User: How does the starting minibinder sit on its target, bacterial thioredoxin?

Target: MAAINVNEDDFDGVVTESETPVVVDFWAEWCGPCKQMSPHLEAVSEEMTGKVKIVKVNVDDYPLVGARYGVRGLPTLLMFKGGKVTATRNGAMNRQALTDWIKQSL

Starting design: PLSDDEIDAVADRVLDEFERRFRRPASPGNRRRFRAHFRRRYRALRRQAGIDDAAIIRLLALGSPIMAEYVRNLLSSQ

The two are predicted to dock like this:
């Protein structure tokens, strides 16, 4: 399943109410490392369909979501399980590091 | 709600403070880009329910880590 963009109205339904663990990628168009990581995130989302859901939040379009979770820099990844943040990663990752981080956080 | 001129005036003051913090002046072109970016974020926050202009300005101001990262990126491109 491809990663999807989420707005503030959809966030709780997609993320906090999900039965599957959710990785949330906080990004912006001006963030070069975010854009470099995006293909890796899409690949992992497809590879791990059913095991983890990957969603993306644009911090310029939806600044209150980032503020709510204390996002201080980009990219930031949060793992949600049962509606709670259970893991945090700051900074971009290559494909293998991203896969490893997600597997370790499940 | 703030007029465009009022938004730009706030944006200019915020950018002036970042220039001092980072010890790097913005080019006139980057000041125009910052104003545009500031307006975009103001409008995004304005659309969101339950938030007034004072709260919006606090979220967009000097203490915003995301705004600081944006400005750092902006100034690195000049």
């Amino acid at each position: 399943m491809a990663a999807i963009n989420v707005n503030e109205d959809d966030f709780d339904g997609v993320v906090t109410e999900s039965e599957t663990p959710v990785v949330v990628d906080f990004w912006a168009e001006w963030c070069g490392p975010c854009k470099q990581m995006s293909p890796h995130l899409e690949a992992v989302s497809e590879e791990m369909t059913g095991k983890v859901k990957i969603v993306k939040v644009n911090v310029d379009d939806y600044p209150l979501v980032g503020a709510r979770y204390g996002v201080r820099g980009l990219p930031t990844l949060l793992m949600f399980k049962g509606g709670k943040v259970t893991a945090t990663r700051n900074g971009a990752m290559n494909r293998q590091a991203l896969t490893d981080w997600i597997k370790q956080s499940l | 709600p703030l007029s465009d001129d009022e938004i730009d005036a706030v944006a200019d003051r915020v950018l002036d403070e970042f220039e001092r913090r980072f010890r790097r002046p913005a080019s006139p072109g980057n000041r125009r880009r910052f104003r545009a970016h500031f307006r975009r974020r103001y409008r995004a926050l304005r659309r969101q329910a339950g938030i007034d202009d004072a709260a919006i300005i606090r979220l967009l101001a000097l203490g915003s880590p995301i705004m600081a990262e944006y400005v750092r990126n902006l100034l690195s491109s000049q």

Advisor: The structures and binding effects here are all computed, not observed. I mark thioredoxin's residues with "target"; all others are the binder's.

On helix 2, R40 and R41 form salt bridges with target D61 and D60, respectively, and R41 hydrogen-bonds to the target V59 backbone. A44, L45 and Q48 together cover target P63, L64 and E8. On helix 4, P65 rests against target R72, while I66, E69 and Y70 gather around target W30. E69 also hydrogen-bonds to the target L74 backbone. This design is the first incumbent, the running best against which each mutant is compared.

User: Should Q48A, I51T, I66R and E69D together be considered a gain-of-binding mutant?

Advisor: No, it is predicted to lose binding heavily. It has no reliable pose, so its contacts are unknown. Putting a charge where I66 meets target W30, G73 and L74 may hurt, as may shortening E69, but these effects cannot be separated.

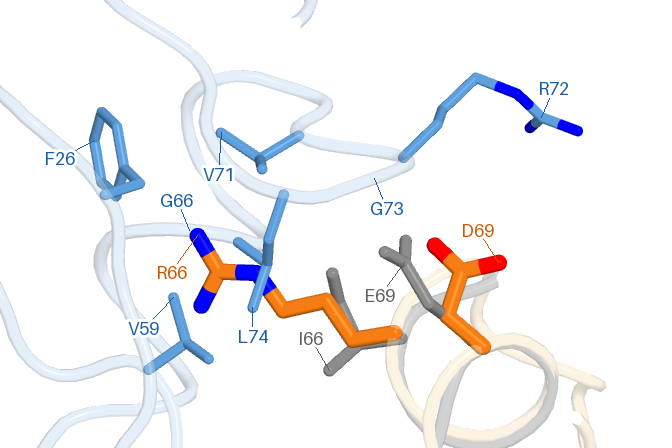
I66R and E69D overlaid on the incumbent's pose near target F26, V59, G66 and V71 to L74, with old side chains gray, new ones orange and target residues blue. The close-ups each come from a single predicted structure, whose polar contacts are dashed; the text counts only contacts that most of the models share.

User: Does E69G represent an improvement in binding?

Advisor: No, a predicted regression, with no dependable placement. Glycine has no side chain to lie against target W30 or reach the target L74 backbone, which probably explains the loss.

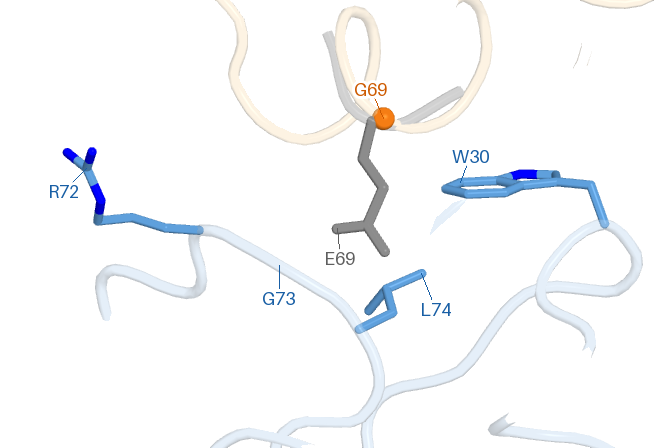
E69G beside target W30, R72, G73 and L74.

User: Suppose I introduce R41Y and P65N. What happens to binding?

Advisor: Predicted binding decreases sharply, and the pose becomes uncertain. Tyrosine cannot reproduce the salt bridge to target D60, and asparagine lacks the rigid ring that meets target R72. Either edit could be responsible.

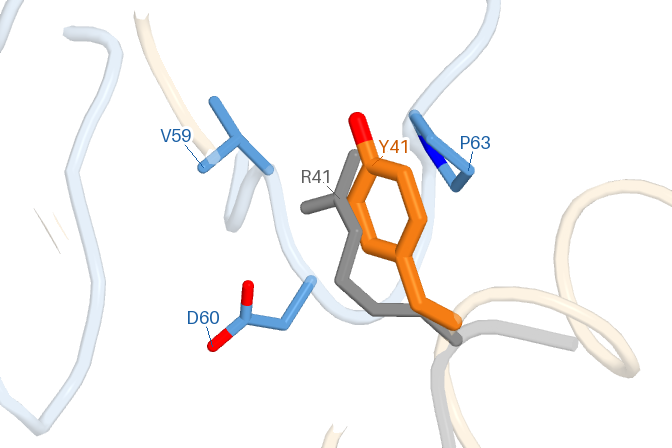
R41Y beside target V59, D60 and P63.

User: Does the E69Q mutant hold on to the target more tightly?

Advisor: Seemingly yes, as modelled, and it becomes the incumbent. Q69 keeps the contact with target W30 and the hydrogen bond to the target L74 backbone. Meanwhile, I66 reaches target R72, and N73 hydrogen-bonds to the target W30 backbone. A neutral amide may suit this site because it both donates and accepts hydrogen bonds and costs less to bury than a carboxylate.

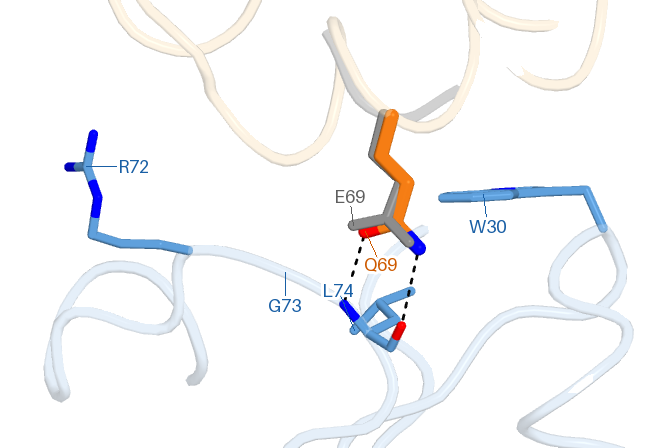
E69Q beside target W30, R72, G73 and L74.

User: So if I introduce L45Y and Q69I, does binding go down?

Advisor: Yes, predicted binding drops steeply. Y45 still covers target P63 and L64. I69 lies against target W30 and G73 but loses the bond to target L74, and the newly gained I66 and N73 contacts vanish. That points toward Q69I, although the bulkier tyrosine may contribute.

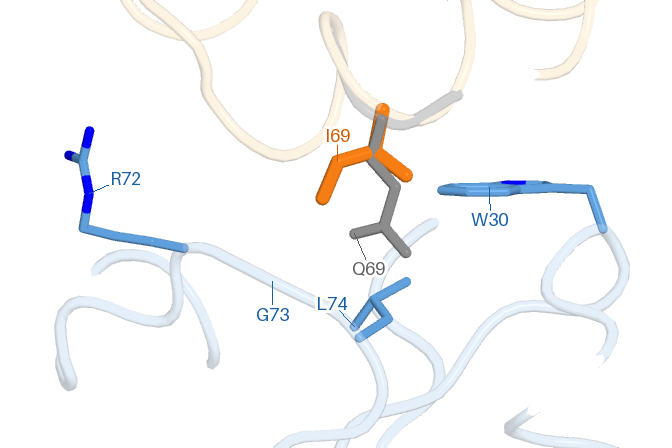
Q69I beside target W30, R72, G73 and L74.

User: Should E19A, Q48E, S64A and N73H count as a gain in binding?

Advisor: No, the computed loss is large. The incumbent's Q48 hydrogen-bonds to target E8, whereas E48 brings two negative charges together, probably causing repulsion. H73 touches target W30 without the backbone bond, and I66 shifts from target G73 to target V71. Positions 19 and 64 make no lasting contact.

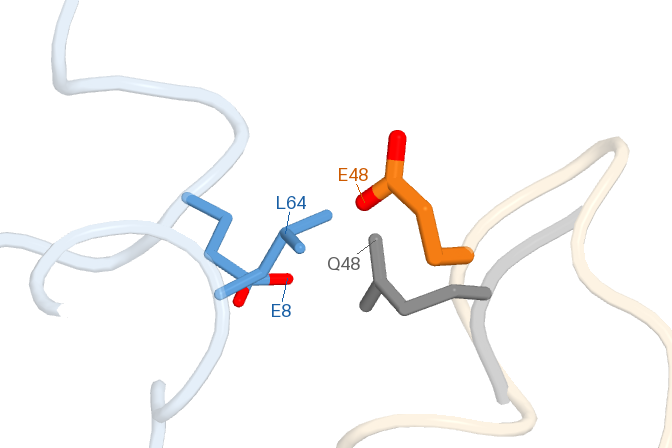
Q48E beside target E8 and L64.

User: Is R40K an improvement?

Advisor: No; predicted binding is neither better nor worse, so R40 stays. Lysine preserves the positive charge and the salt bridge to target D61. R41 loses its bond to the target V59 backbone at little apparent cost.

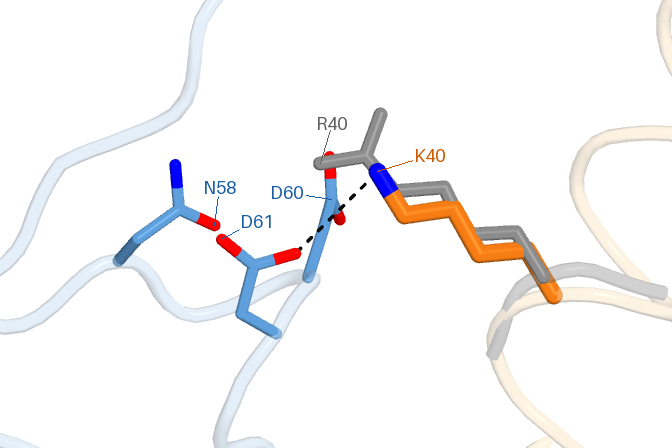
R40K beside target N58, D60 and D61.

User: Does Q48I give a tighter hold?

Advisor: Seemingly not; the modelled grip stays similar, and the incumbent stands. Isoleucine rests against target E8 and L64 without glutamine's hydrogen bond, and A44 now touches target D61. The added packing may offset the missing bond.

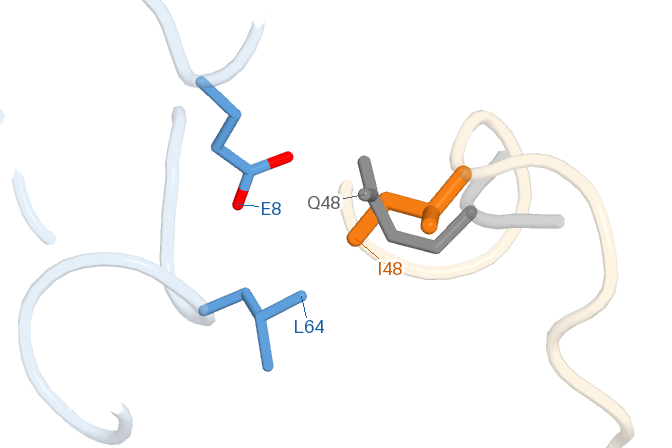
Q48I beside target E8 and L64.

User: If I introduce H37R, R40M, L45S and L59F, does binding go down?

Advisor: Yes, it is predicted to drop. R37 gains a salt bridge to target D60, and F59 spreads over target P63, L64 and A67, where both old residues make only faint contact. However, M40 gives up the bridge to target D61, and S45 loses target P63. A small polar residue on that nonpolar patch may outweigh the gains, but the contacts do not settle it.

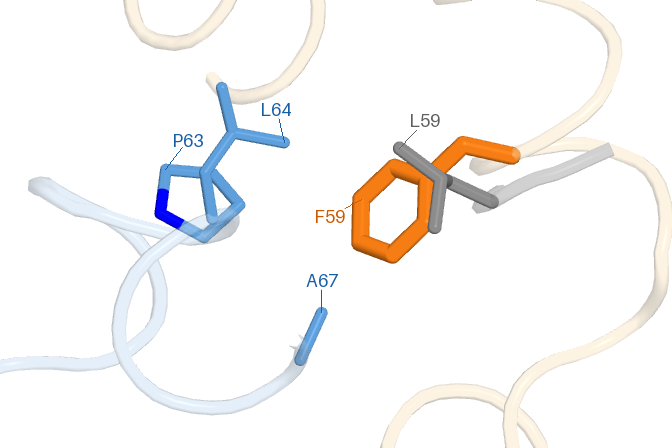
L59F beside target P63, L64 and A67.

User: Do H37R, R40K, R41D and Y70A make a gain-of-binding mutant?

Advisor: No, it loses much of its predicted binding, and no trustworthy pose emerges. D41 would put an acid near target D60, and A70 removes an aromatic ring from beside target W30. Both are plausible causes, while R40K alone is neutral.

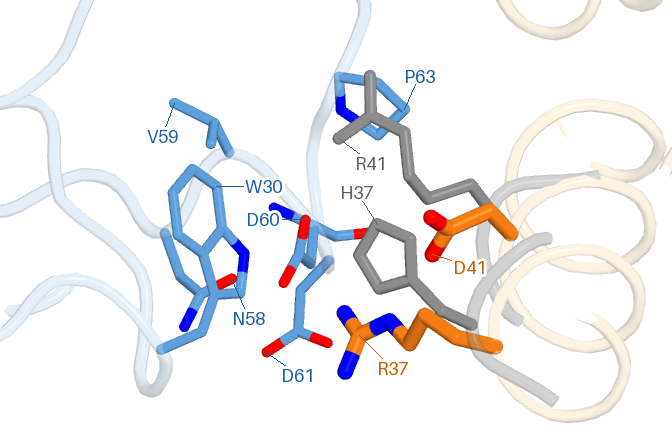
R41D and H37R overlaid on the incumbent's pose near target W30, N58 to D61 and P63.

User: Does P65E with Y70V improve binding?

Advisor: No, it is a severe predicted regression, with the binder's placement unresolved. The edits remove the rings that lie against target R72 and W30, and losing proline may also loosen the start of helix 4.

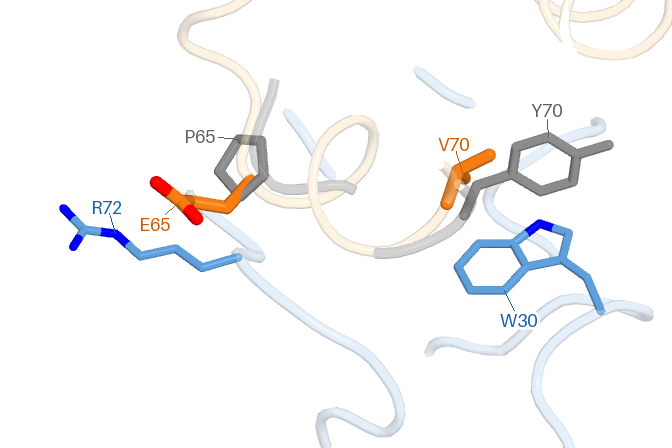
P65E and Y70V beside target W30 and R72.

User: What happens if I introduce H37S, A44V, P65V and N73E?

Advisor: Computed binding decreases greatly. Without a reliable pose, explanations are tentative: valine may crowd target P63 where A44 fits, while the other edits could disturb P65's contact with target R72 and N73's bond to target W30.

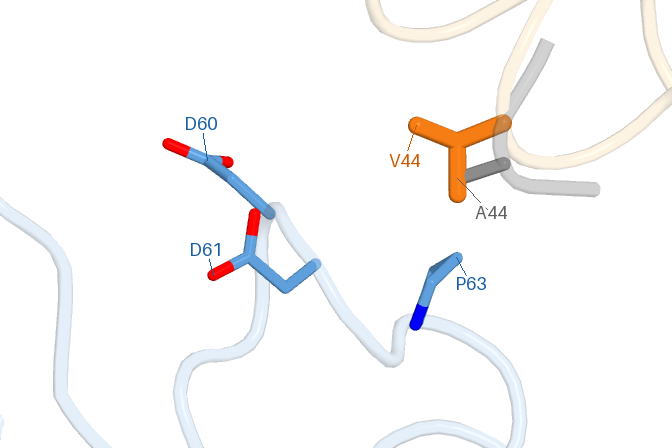
A44V beside target D60, D61 and P63.

User: Does the mutant with R41G and L45I hold on more tightly?

Advisor: Seemingly yes, by prediction, and both edits join the incumbent. G41 gives up arginine's bonds to target V59 and D60 and only grazes target P63, but R40 picks up a salt bridge to target D60. I45 still covers target P63 and L64. Isoleucine may fit better, or removing arginine may let the helix settle; neither edit is tested alone.

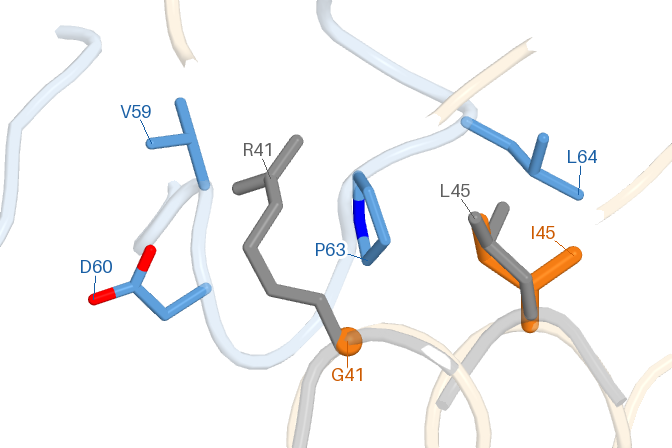
L45I and R41G beside target V59, D60, P63 and L64.

User: So with S27T, R32E, R40A and G41L, does binding go down?

Advisor: No, predicted binding goes up, and all four edits carry forward. A40 loses the salt bridges to target D60 and D61, L41 only brushes target V59, D60 and P63, and positions 27 and 32 stay off the interface. Q48 leaves target L64 to meet target Y62 and hydrogen-bond to the target D61 backbone. That shift may help, as may leucine's greater helix preference over glycine. The salt bridges appear dispensable.

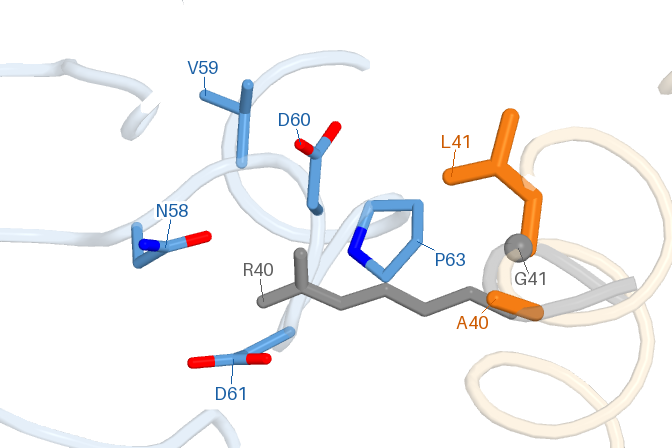
R40A and G41L beside target N58 to D61 and P63.

User: Should I45Y, I51V, Q69E and Y70H be considered a gain in binding?

Advisor: No, a large loss is predicted, and the pose is unclear. Q69E reverses an earlier gain, making it a suspect. Y45 and H70 may also fit poorly against target P63 and W30, respectively.

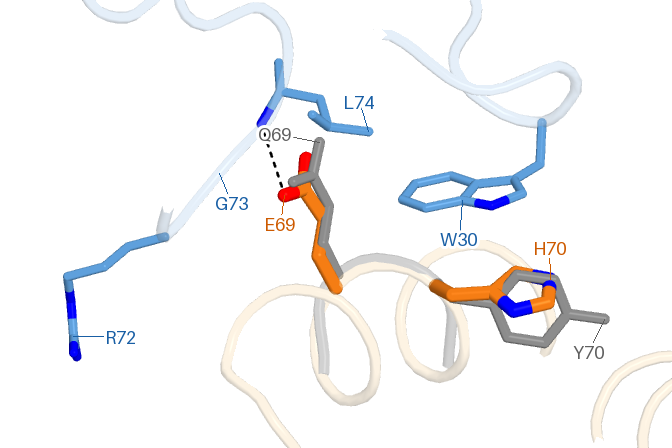
Q69E and Y70H beside target W30, R72, G73 and L74.

User: Do Q69M and Y70V represent an improvement?

Advisor: No, a major computed regression. M69 lies along target V71 to L74 but cannot replace glutamine's hydrogen bond, and V70 offers target W30 a smaller surface. I66 loses target W30, V71 and R72. New H37 contacts with target W30 and D60 apparently do not compensate.

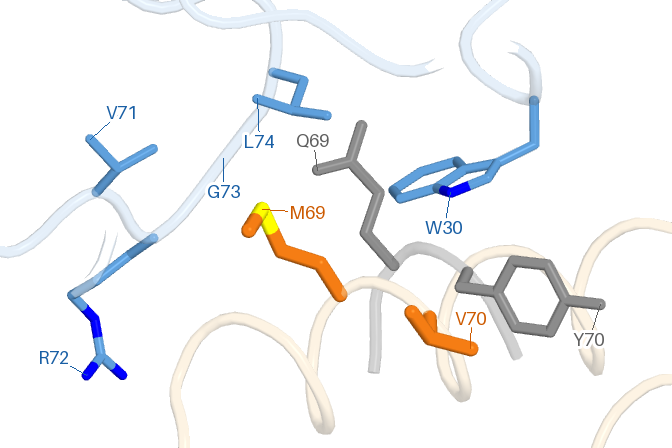
Q69M and Y70V beside target W30 and V71 to L74.

User: Say I introduce I51L, I66M, Q69S and N73D. What happens?

Advisor: Expected binding decreases sharply. S69 seems too short to bond to target L74, and D73 touches target W30 without the backbone bond. M66 keeps most of isoleucine's contacts but loses target R72. L51 makes no lasting contact, and Q48 leaves target Y62. The losses may add up.

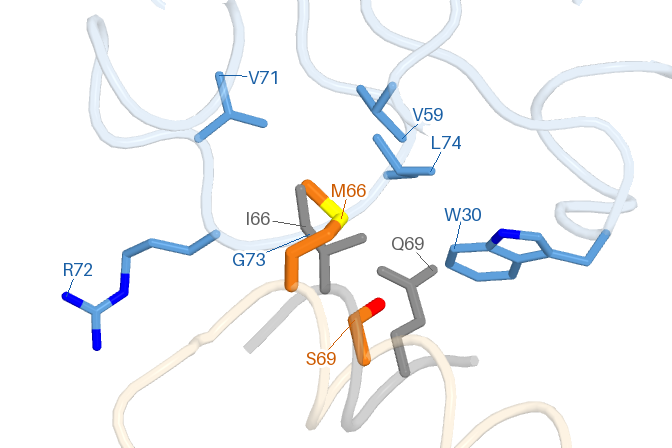
I66M and Q69S beside target W30, V59 and V71 to L74.

User: Do R46K, L59M, S64N and N73S tighten the hold?

Advisor: Seemingly not; the predicted grip stays similar, so the incumbent remains. M59 makes fuller contact with target L64, S73 loses the bond to target W30, and positions 46 and 64 stay off the interface. Either that bond matters little or the other edits offset its loss.

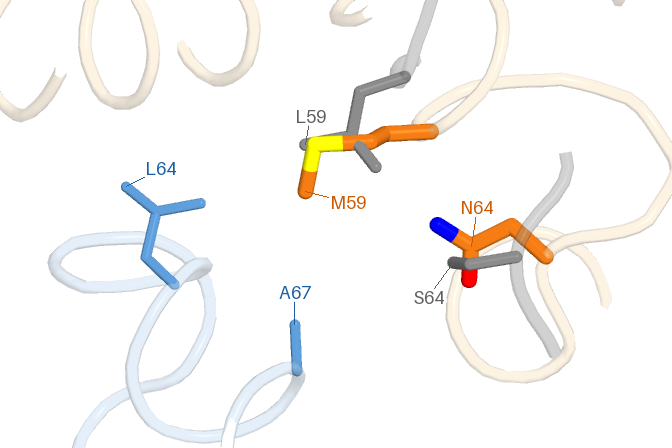
L59M and S64N beside target L64 and A67.

User: Which design is best overall?

Advisor: The one carrying S27T, R32E, R40A, R41L, L45I and E69Q, which is predicted to bind far better than the start.

Final design: PLSDDEIDAVADRVLDEFERRFRRPATPGNRERFRAHFRALYRAIRRQAGIDDAAIIRLLALGSPIMAQYVRNLLSSQ

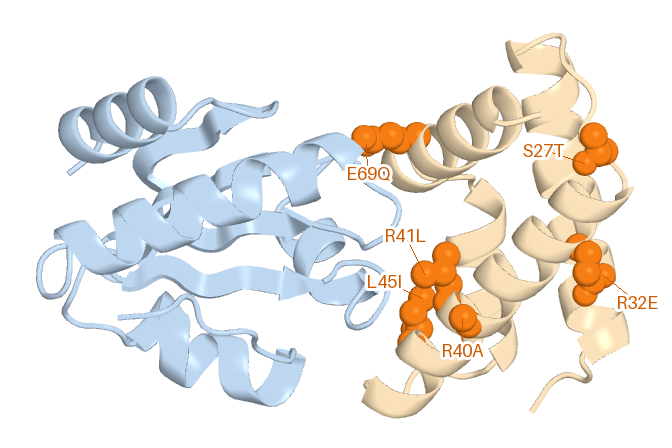
The final complex, with the target pale blue, the binder pale orange and side chains that differ from the start as orange spheres.

User: What does this target want from a binder?

Advisor: The final interface is confidently modelled, and the predictions favor nonpolar packing with neutral hydrogen bonds to the target's backbone. The clearest preference is glutamine at 69, against target W30 and bonded to target L74. Around it, they favor rigid P65 against target R72, hydrophobic I66 among target W30, V59, V71, R72 and L74, and aromatic Y70 on target W30, although those three are only changed alongside other edits. N73 adds a backbone bond that may be replaceable.

On helix 2, they favor small A44 and aliphatic I45 over the patch formed by target P63 and L64, plus an uncharged residue at 48, where glutamine reaches target D61 and Y62. Positions 40 and 41 need not be positive, despite the nearby acids.

The predictions argue against shortening Q69, charging it or making it nonpolar. More tentatively, they disfavor acids at 41, 48 and 73, a charge at 66, and tyrosine or serine at 45.